Nanobody mutations at the surface of a VRR-NUC domain protein

The target is a bacterial VRR-NUC domain protein: MRHGPEIRERVIEAHLVMRVRAAGGVAYKFTSPARRSVPDRIVIFPRRIVFVEVKRPGGTLTLAQAREHERLRALGCDVRMIDSRVAIDRFIAEIKS

The starting binder is a nanobody, numbered sequentially along its chain: DVQLVESGGGLVQPGGSLRLSCAASGFTSSLGVMSWFRQAPGKEREFIGAILTRYNSTYYAVSEKGRFTISRDNSKNTLYLQMNSLRPEDTAVYYCAANTNDRLSLSENYYDYWGQGTLVTVSS

All structures and outcomes here come from computational prediction, with nothing measured at the bench.

Candidate 1. N109T changes a binder residue in CDR3 that only brushes the target's Met1 and Arg2. The mutation is predicted to be neutral, so the starting design remains the template, the best design so far on which each candidate is built. Thr109 makes no lasting contact, and there was probably little to lose.

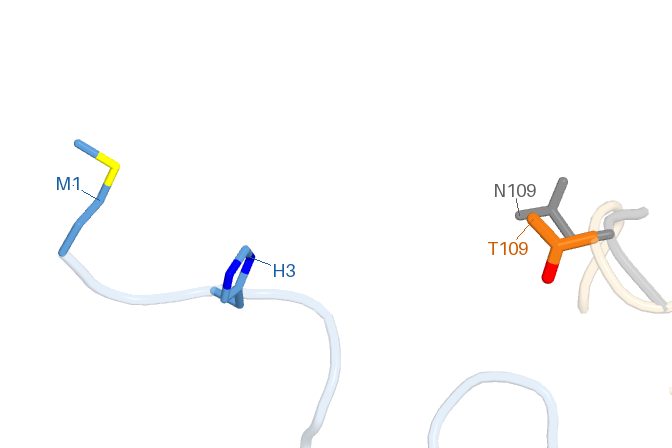
N109T near target Met1 and His3, with the old side chain gray, the new one orange and target residues blue. Dashes in these pictures mark polar contacts in a single prediction; the description keeps to bonds found in a majority of the models.

Candidate 2. T58N alters a CDR2 residue that grazes target Glu70. The candidate ranks about level with the template and is not kept. Asn58 has the same marginal contact, suggesting that this side chain contributes little.

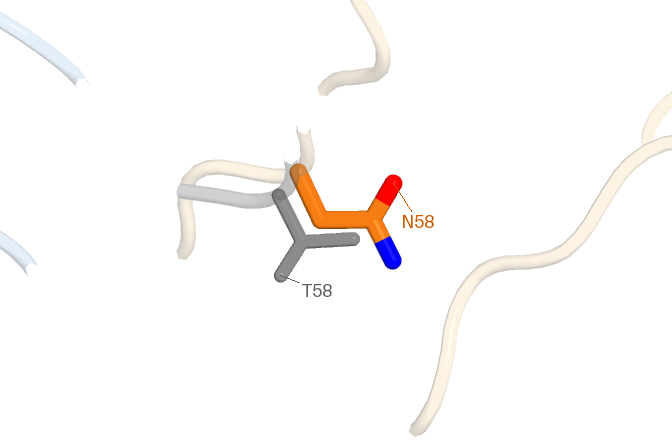
T58N, with no target residue close enough to draw.

Candidate 3. Y59T replaces a CDR2 tyrosine that lies against target Leu61, Ala66, His69 and Arg73 and hydrogen-bonds to His69. This candidate is predicted to bind far worse, and it cannot be placed reliably on the target. Threonine is probably too short to cover the surface that the ring spans.

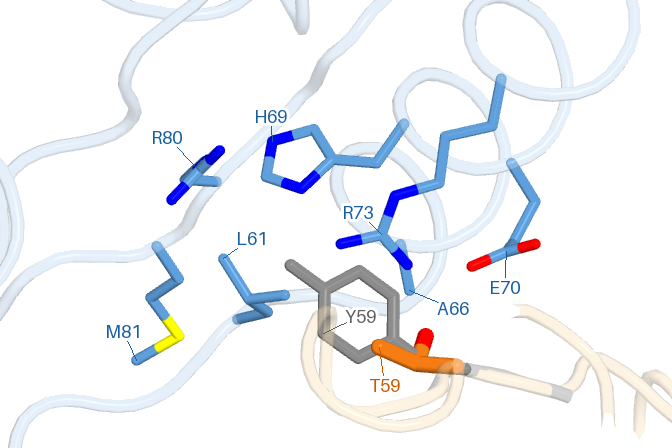
Y59T laid onto the template's pose, beside target Leu61, Ala66, His69 and Arg73.

Candidate 4. L52M+Y59E changes the same tyrosine along with binder Leu52, which rests on target Leu63. The pair ranks far lower, with no dependable binding orientation. Trading the ring for a charged group is a likely cause, given candidate 3, but the methionine's share cannot be separated.

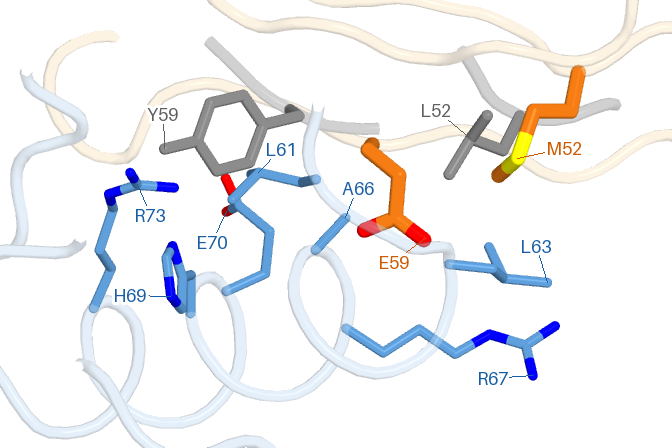
L52M+Y59E among target Leu61, Leu63, Ala66, His69 and Arg73.

Candidate 5. R103T replaces a CDR3 arginine that hydrogen-bonds to target Thr60, touches Thr60 and Thr62, and sits near the like-charged Lys55. The mutation is predicted to be strongly deleterious, and the binder's placement becomes uncertain. Arginine's reach and hydrogen bonding apparently outweigh any repulsion from the lysine.

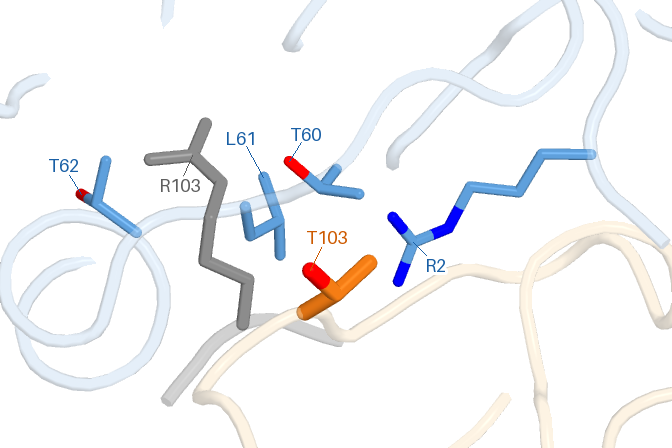
R103T laid onto the template's pose, near target Thr60, Leu61 and Thr62.

Candidate 6. N101W puts a large ring at a CDR3 position with no consistent target contact. Predicted binding is essentially unchanged, and the template stays. Trp101 finds no regular partner either. Binder Arg54 now touches target Leu63, to no evident advantage.

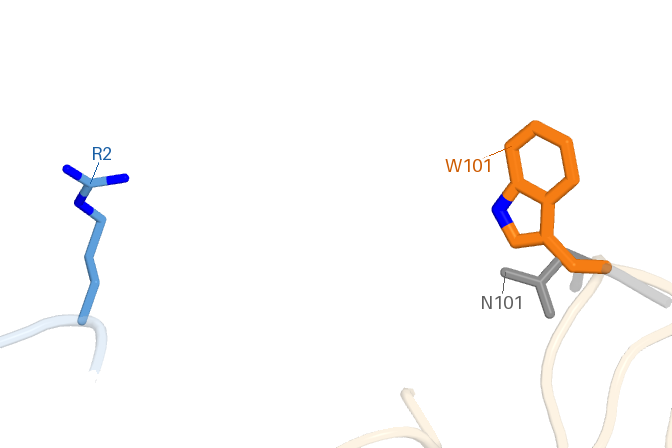
N101W with target Arg2.

Candidate 7. S57F replaces a small CDR2 residue that scarcely reaches target Leu63 and Arg67. The candidate is predicted to bind better and becomes the template. Phe57 settles against the target helix at Leu63, Ala66, Arg67 and Glu70, probably burying surface that serine leaves open. Even charged residues such as arginine and glutamate have hydrocarbon stems on which a ring can rest.

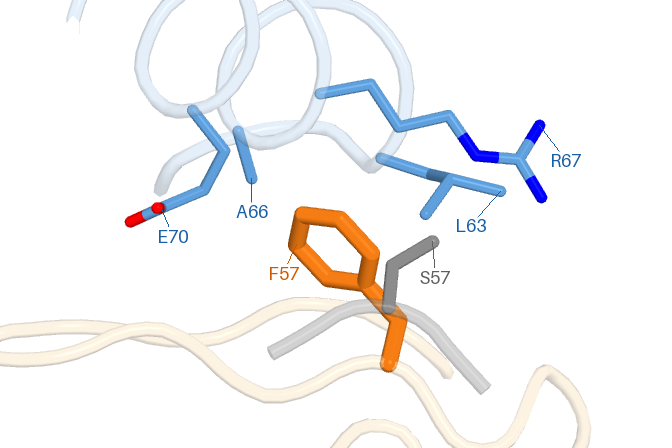
S57F with target Leu63, Ala66, Arg67 and Glu70.

Candidate 8. Y59W+N101K changes binder Tyr59, which now touches target Leu61, Ala66, His69, Glu70 and Arg73, and binder Asn101, which has no regular partner. The pair ranks higher, and both mutations enter the template. Trp59 keeps those contacts and the His69 hydrogen bond while extending to target Met81, although binder Ser107 loses its packing against target Gly58. Lys101 does not engage the target, which makes the larger ring a plausible explanation, but neither mutation is tested alone.

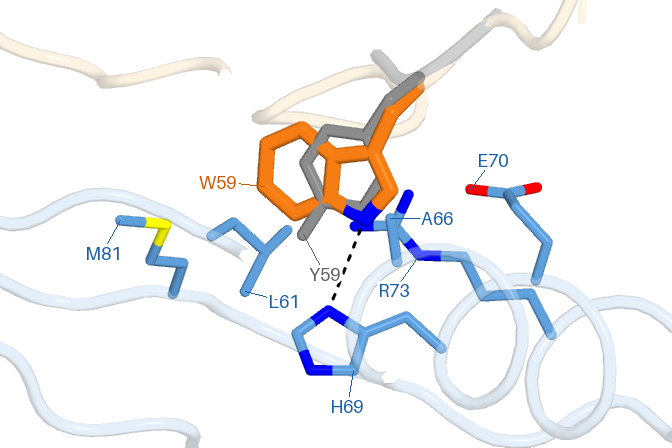
Y59W with target Leu61, Ala66, His69, Glu70, Arg73 and Met81.

Candidate 9. F57W enlarges the binder ring lying on target Leu63, Ala66, Arg67 and Glu70. The result ranks far below the template. Trp57 loses Ala66 while retaining the others, so the bulkier indole may be unable to sit as snugly against the helix.

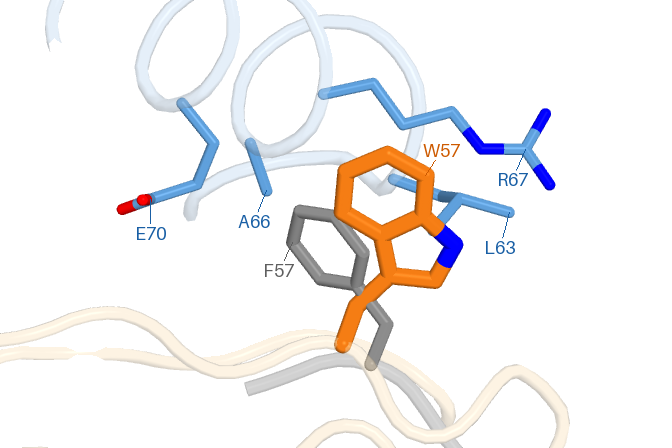
F57W with target Leu63, Ala66, Arg67 and Glu70.

Candidate 10. L52W+S105E changes binder Leu52, which touches target Leu63, and binder Ser105, which rests on target Thr60 and hydrogen-bonds to the Gly59 backbone. The candidate is predicted to bind much worse. Trp52 spreads over target Leu61, Thr62, Leu63 and Ala66, but Glu105 loses the hydrogen bond and only skims the target loop, while binder Tyr110 shifts from target Thr60 to Gly58. A disturbed fit at the loop may outweigh the added packing, though either mutation could be responsible.

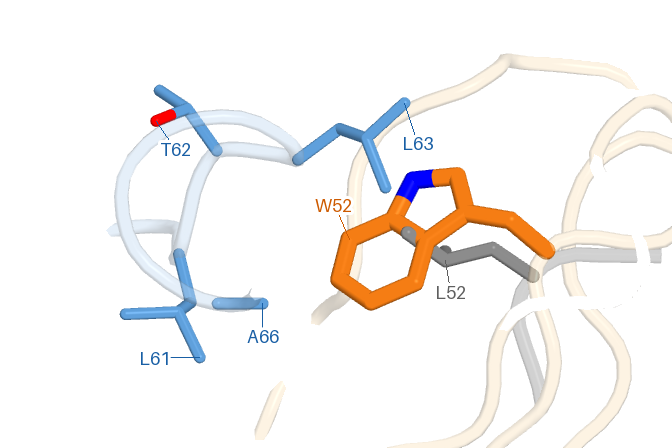
L52W with target Leu61, Thr62, Leu63 and Ala66.

Candidate 11. S105N changes only the serine that contacts target Gly59 and Thr60. It ranks far lower and yields no trustworthy arrangement of the complex. Asparagine can also form hydrogen bonds, so the site seems to depend on serine's small size and geometry.

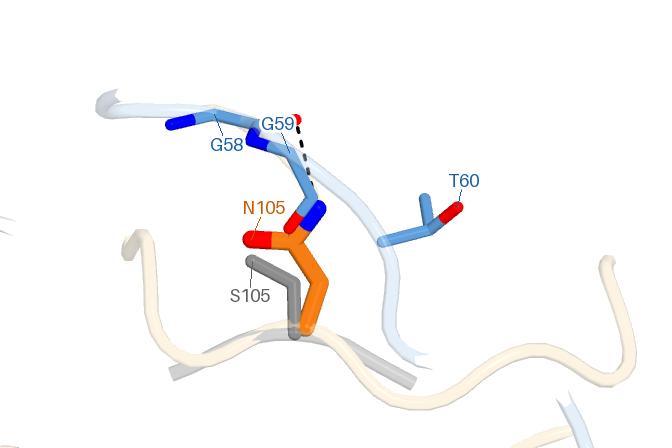
S105N beside target Gly58, Gly59 and Thr60.

Candidate 12. L52F makes the binder residue next to target Leu63 aromatic. The mutation is predicted to be beneficial and joins the template. Phe52 covers target Thr62 and Ala66 as well as Leu63, and this broader packing probably explains the gain. Elsewhere, binder Ala61 gains a backbone hydrogen bond to target Arg73, and binder Ser105 no longer rests on target Thr60.

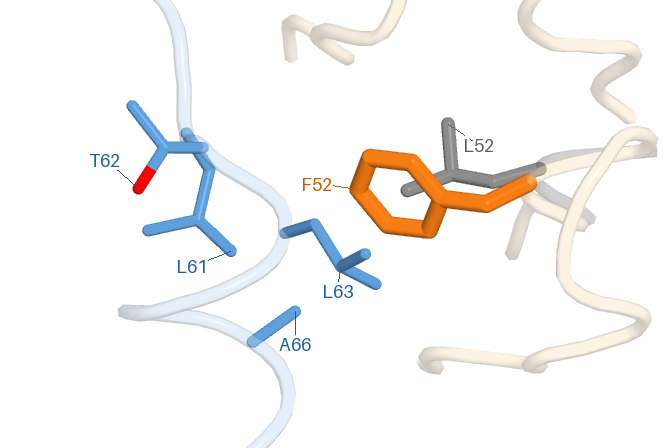
L52F with target Leu61, Thr62, Leu63 and Ala66.

Candidate 13. L104H+S105N alters neighbors in CDR3: Leu104 touches target Leu61 and pairs with it backbone to backbone, while Ser105 bonds to target Gly59. Predicted binding is far worse, and the docking is unresolved. S105N was enough to do this on an earlier template, so little can be concluded about histidine.

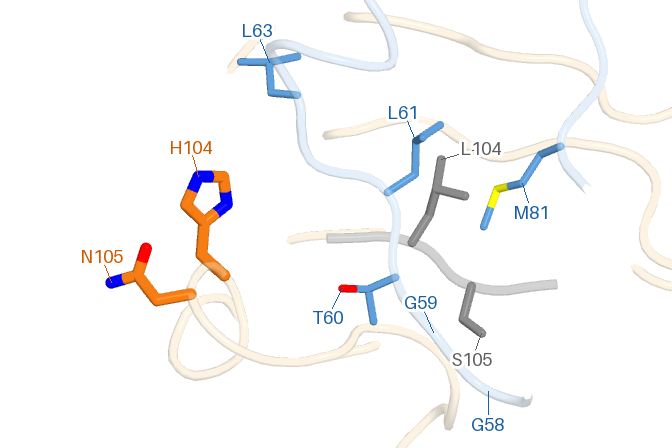
L104H+S105N laid onto the template's pose, near target Gly58, Gly59, Thr60 and Leu61.

Candidate 14. S105Q lengthens the binder side chain that bonds to the target's Gly59 backbone. This is predicted to be strongly deleterious. Gln105 bonds to the target's Gly58 backbone instead and touches both glycines, while binder Leu106 loses target Asp83. Making room for a longer side chain may displace CDR3, which would also fit the glutamate and asparagine results.

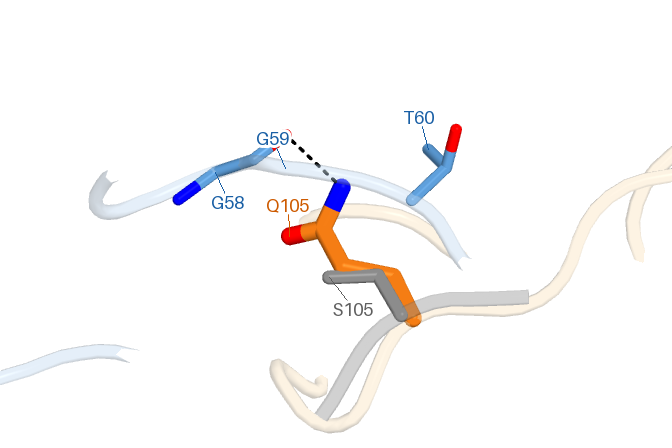
S105Q beside target Gly58, Gly59 and Thr60.

Candidate 15. W59F shrinks the binder ring that covers target Leu61, Ala66, His69, Glu70 and Met81 and hydrogen-bonds to His69. The candidate ranks lower. Phe59 touches target Arg73 but misses Met81, and it has no polar group to offer His69. Binder Ala61 also loses its bond to Arg73. These losses seem to outweigh new contacts from binder Val62 to target Arg80 and binder Ser105 to target Thr60.

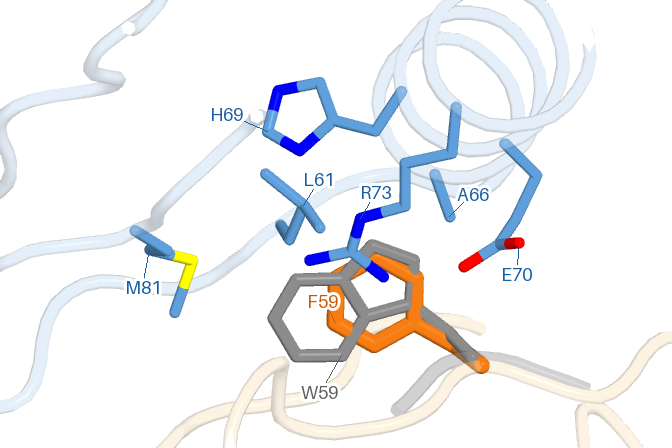
W59F with target Leu61, Ala66, His69, Glu70, Arg73 and Met81.

Candidate 16. F57E+W59F changes two binder rings that together cover the target helix from Leu63 to Glu70. The pair is predicted to bind far worse. Glu57 forms a salt bridge with target Arg67 but gives up Leu63, Ala66 and Glu70, and Phe59 again lacks the His69 bond. Binder Phe52, Ala61 and Leu106 lose contacts too. Since the drop exceeds that of W59F alone, the salt bridge appears a poor substitute for aromatic packing.

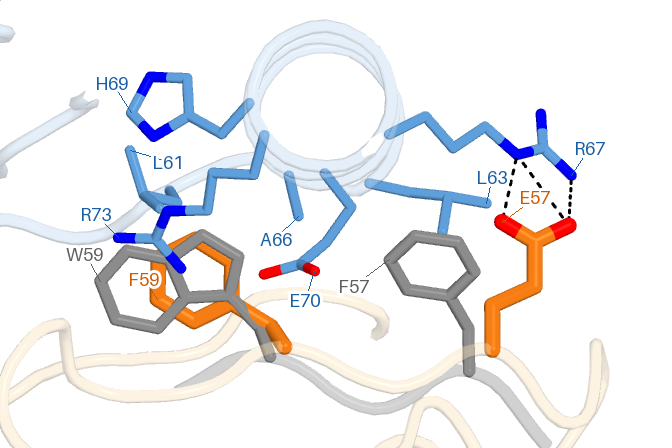
F57E+W59F among target Leu63, Ala66, Arg67, His69 and Glu70.

Candidate 17. L104I moves the branch point of the binder residue that touches target Leu61 and pairs with its backbone. The ranking hardly moves, so the template keeps leucine. Ile104 loses the packing but preserves the backbone hydrogen bond, which is probably the more important interaction.

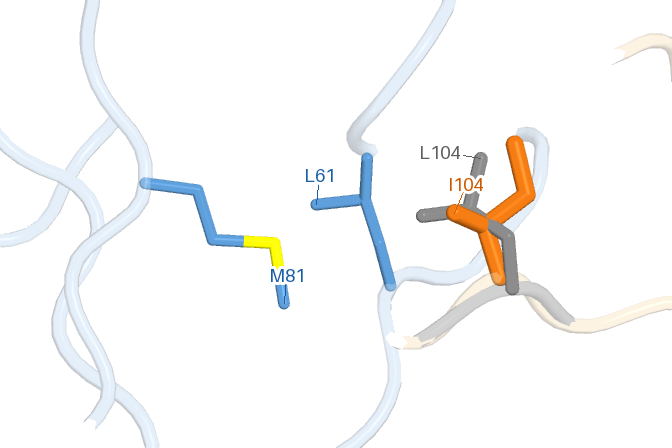
L104I with target Leu61 and Met81.

Candidate 18. W59Q substitutes a flexible amide for the ring that spans target Leu61, Ala66, His69, Glu70 and Met81. It ranks far lower. Gln59 still touches Leu61 and Ala66 and gains a hydrogen bond to target Arg73, but its other contacts disappear, as do the backbone bonds from binder Tyr60 and Ala61 to Arg73. A polar group apparently needs a broad ring behind it here.

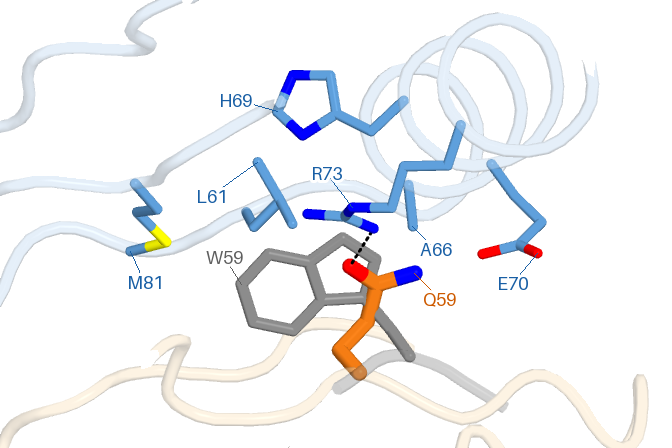
W59Q with target Leu61, Ala66, His69, Glu70, Arg73 and Met81.

Candidate 19. S107Y enlarges a CDR3 residue in glancing contact with target Gly58 and Asp83. The candidate is predicted to bind worse and is set aside. Tyr107 lies against Gly58, and the contacts do not explain the decline.

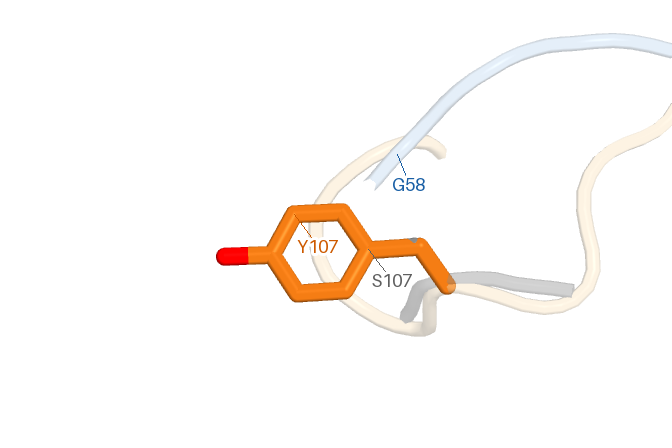
S107Y beside target Gly58.

The best design carries L52F+S57F+Y59W+N101K, has a confidently modelled interface and is predicted to bind far better than the start: DVQLVESGGGLVQPGGSLRLSCAASGFTSSLGVMSWFRQAPGKEREFIGAIFTRYNFTWYAVSEKGRFTISRDNSKNTLYLQMNSLRPEDTAVYYCAANTKDRLSLSENYYDYWGQGTLVTVSS

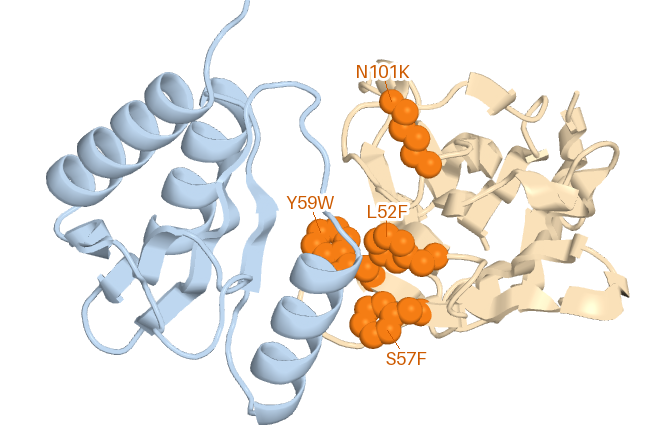
The final complex, with the target pale blue, the binder pale orange and side chains that differ from the start as orange spheres.

The predictions favor a binder that covers the target's helix with aromatic CDR2 side chains, each sized to its site. Phenylalanine suits binder positions 52 and 57, around target Leu63 and Ala66, with binder Tyr55 alongside. Position 59 does best with a broad ring that can also hydrogen-bond to target His69, and tryptophan there reaches target Met81 as well. Next to it, the backbone of binder Tyr60 and Ala61 holds target Arg73.

Against the target loop from Gly58 to Thr62, the predictions favor keeping the binder's long Arg103, its small Ser105 and the backbone pairing at 104, where leucine or isoleucine serves. Binder positions 58, 101 and 109 are indifferent to the single mutations tried. The changes to avoid, by these predictions, are a nonaromatic residue or phenylalanine at 59, tryptophan or glutamate at 57, threonine at 103, larger polar side chains at 105 and tyrosine at 107.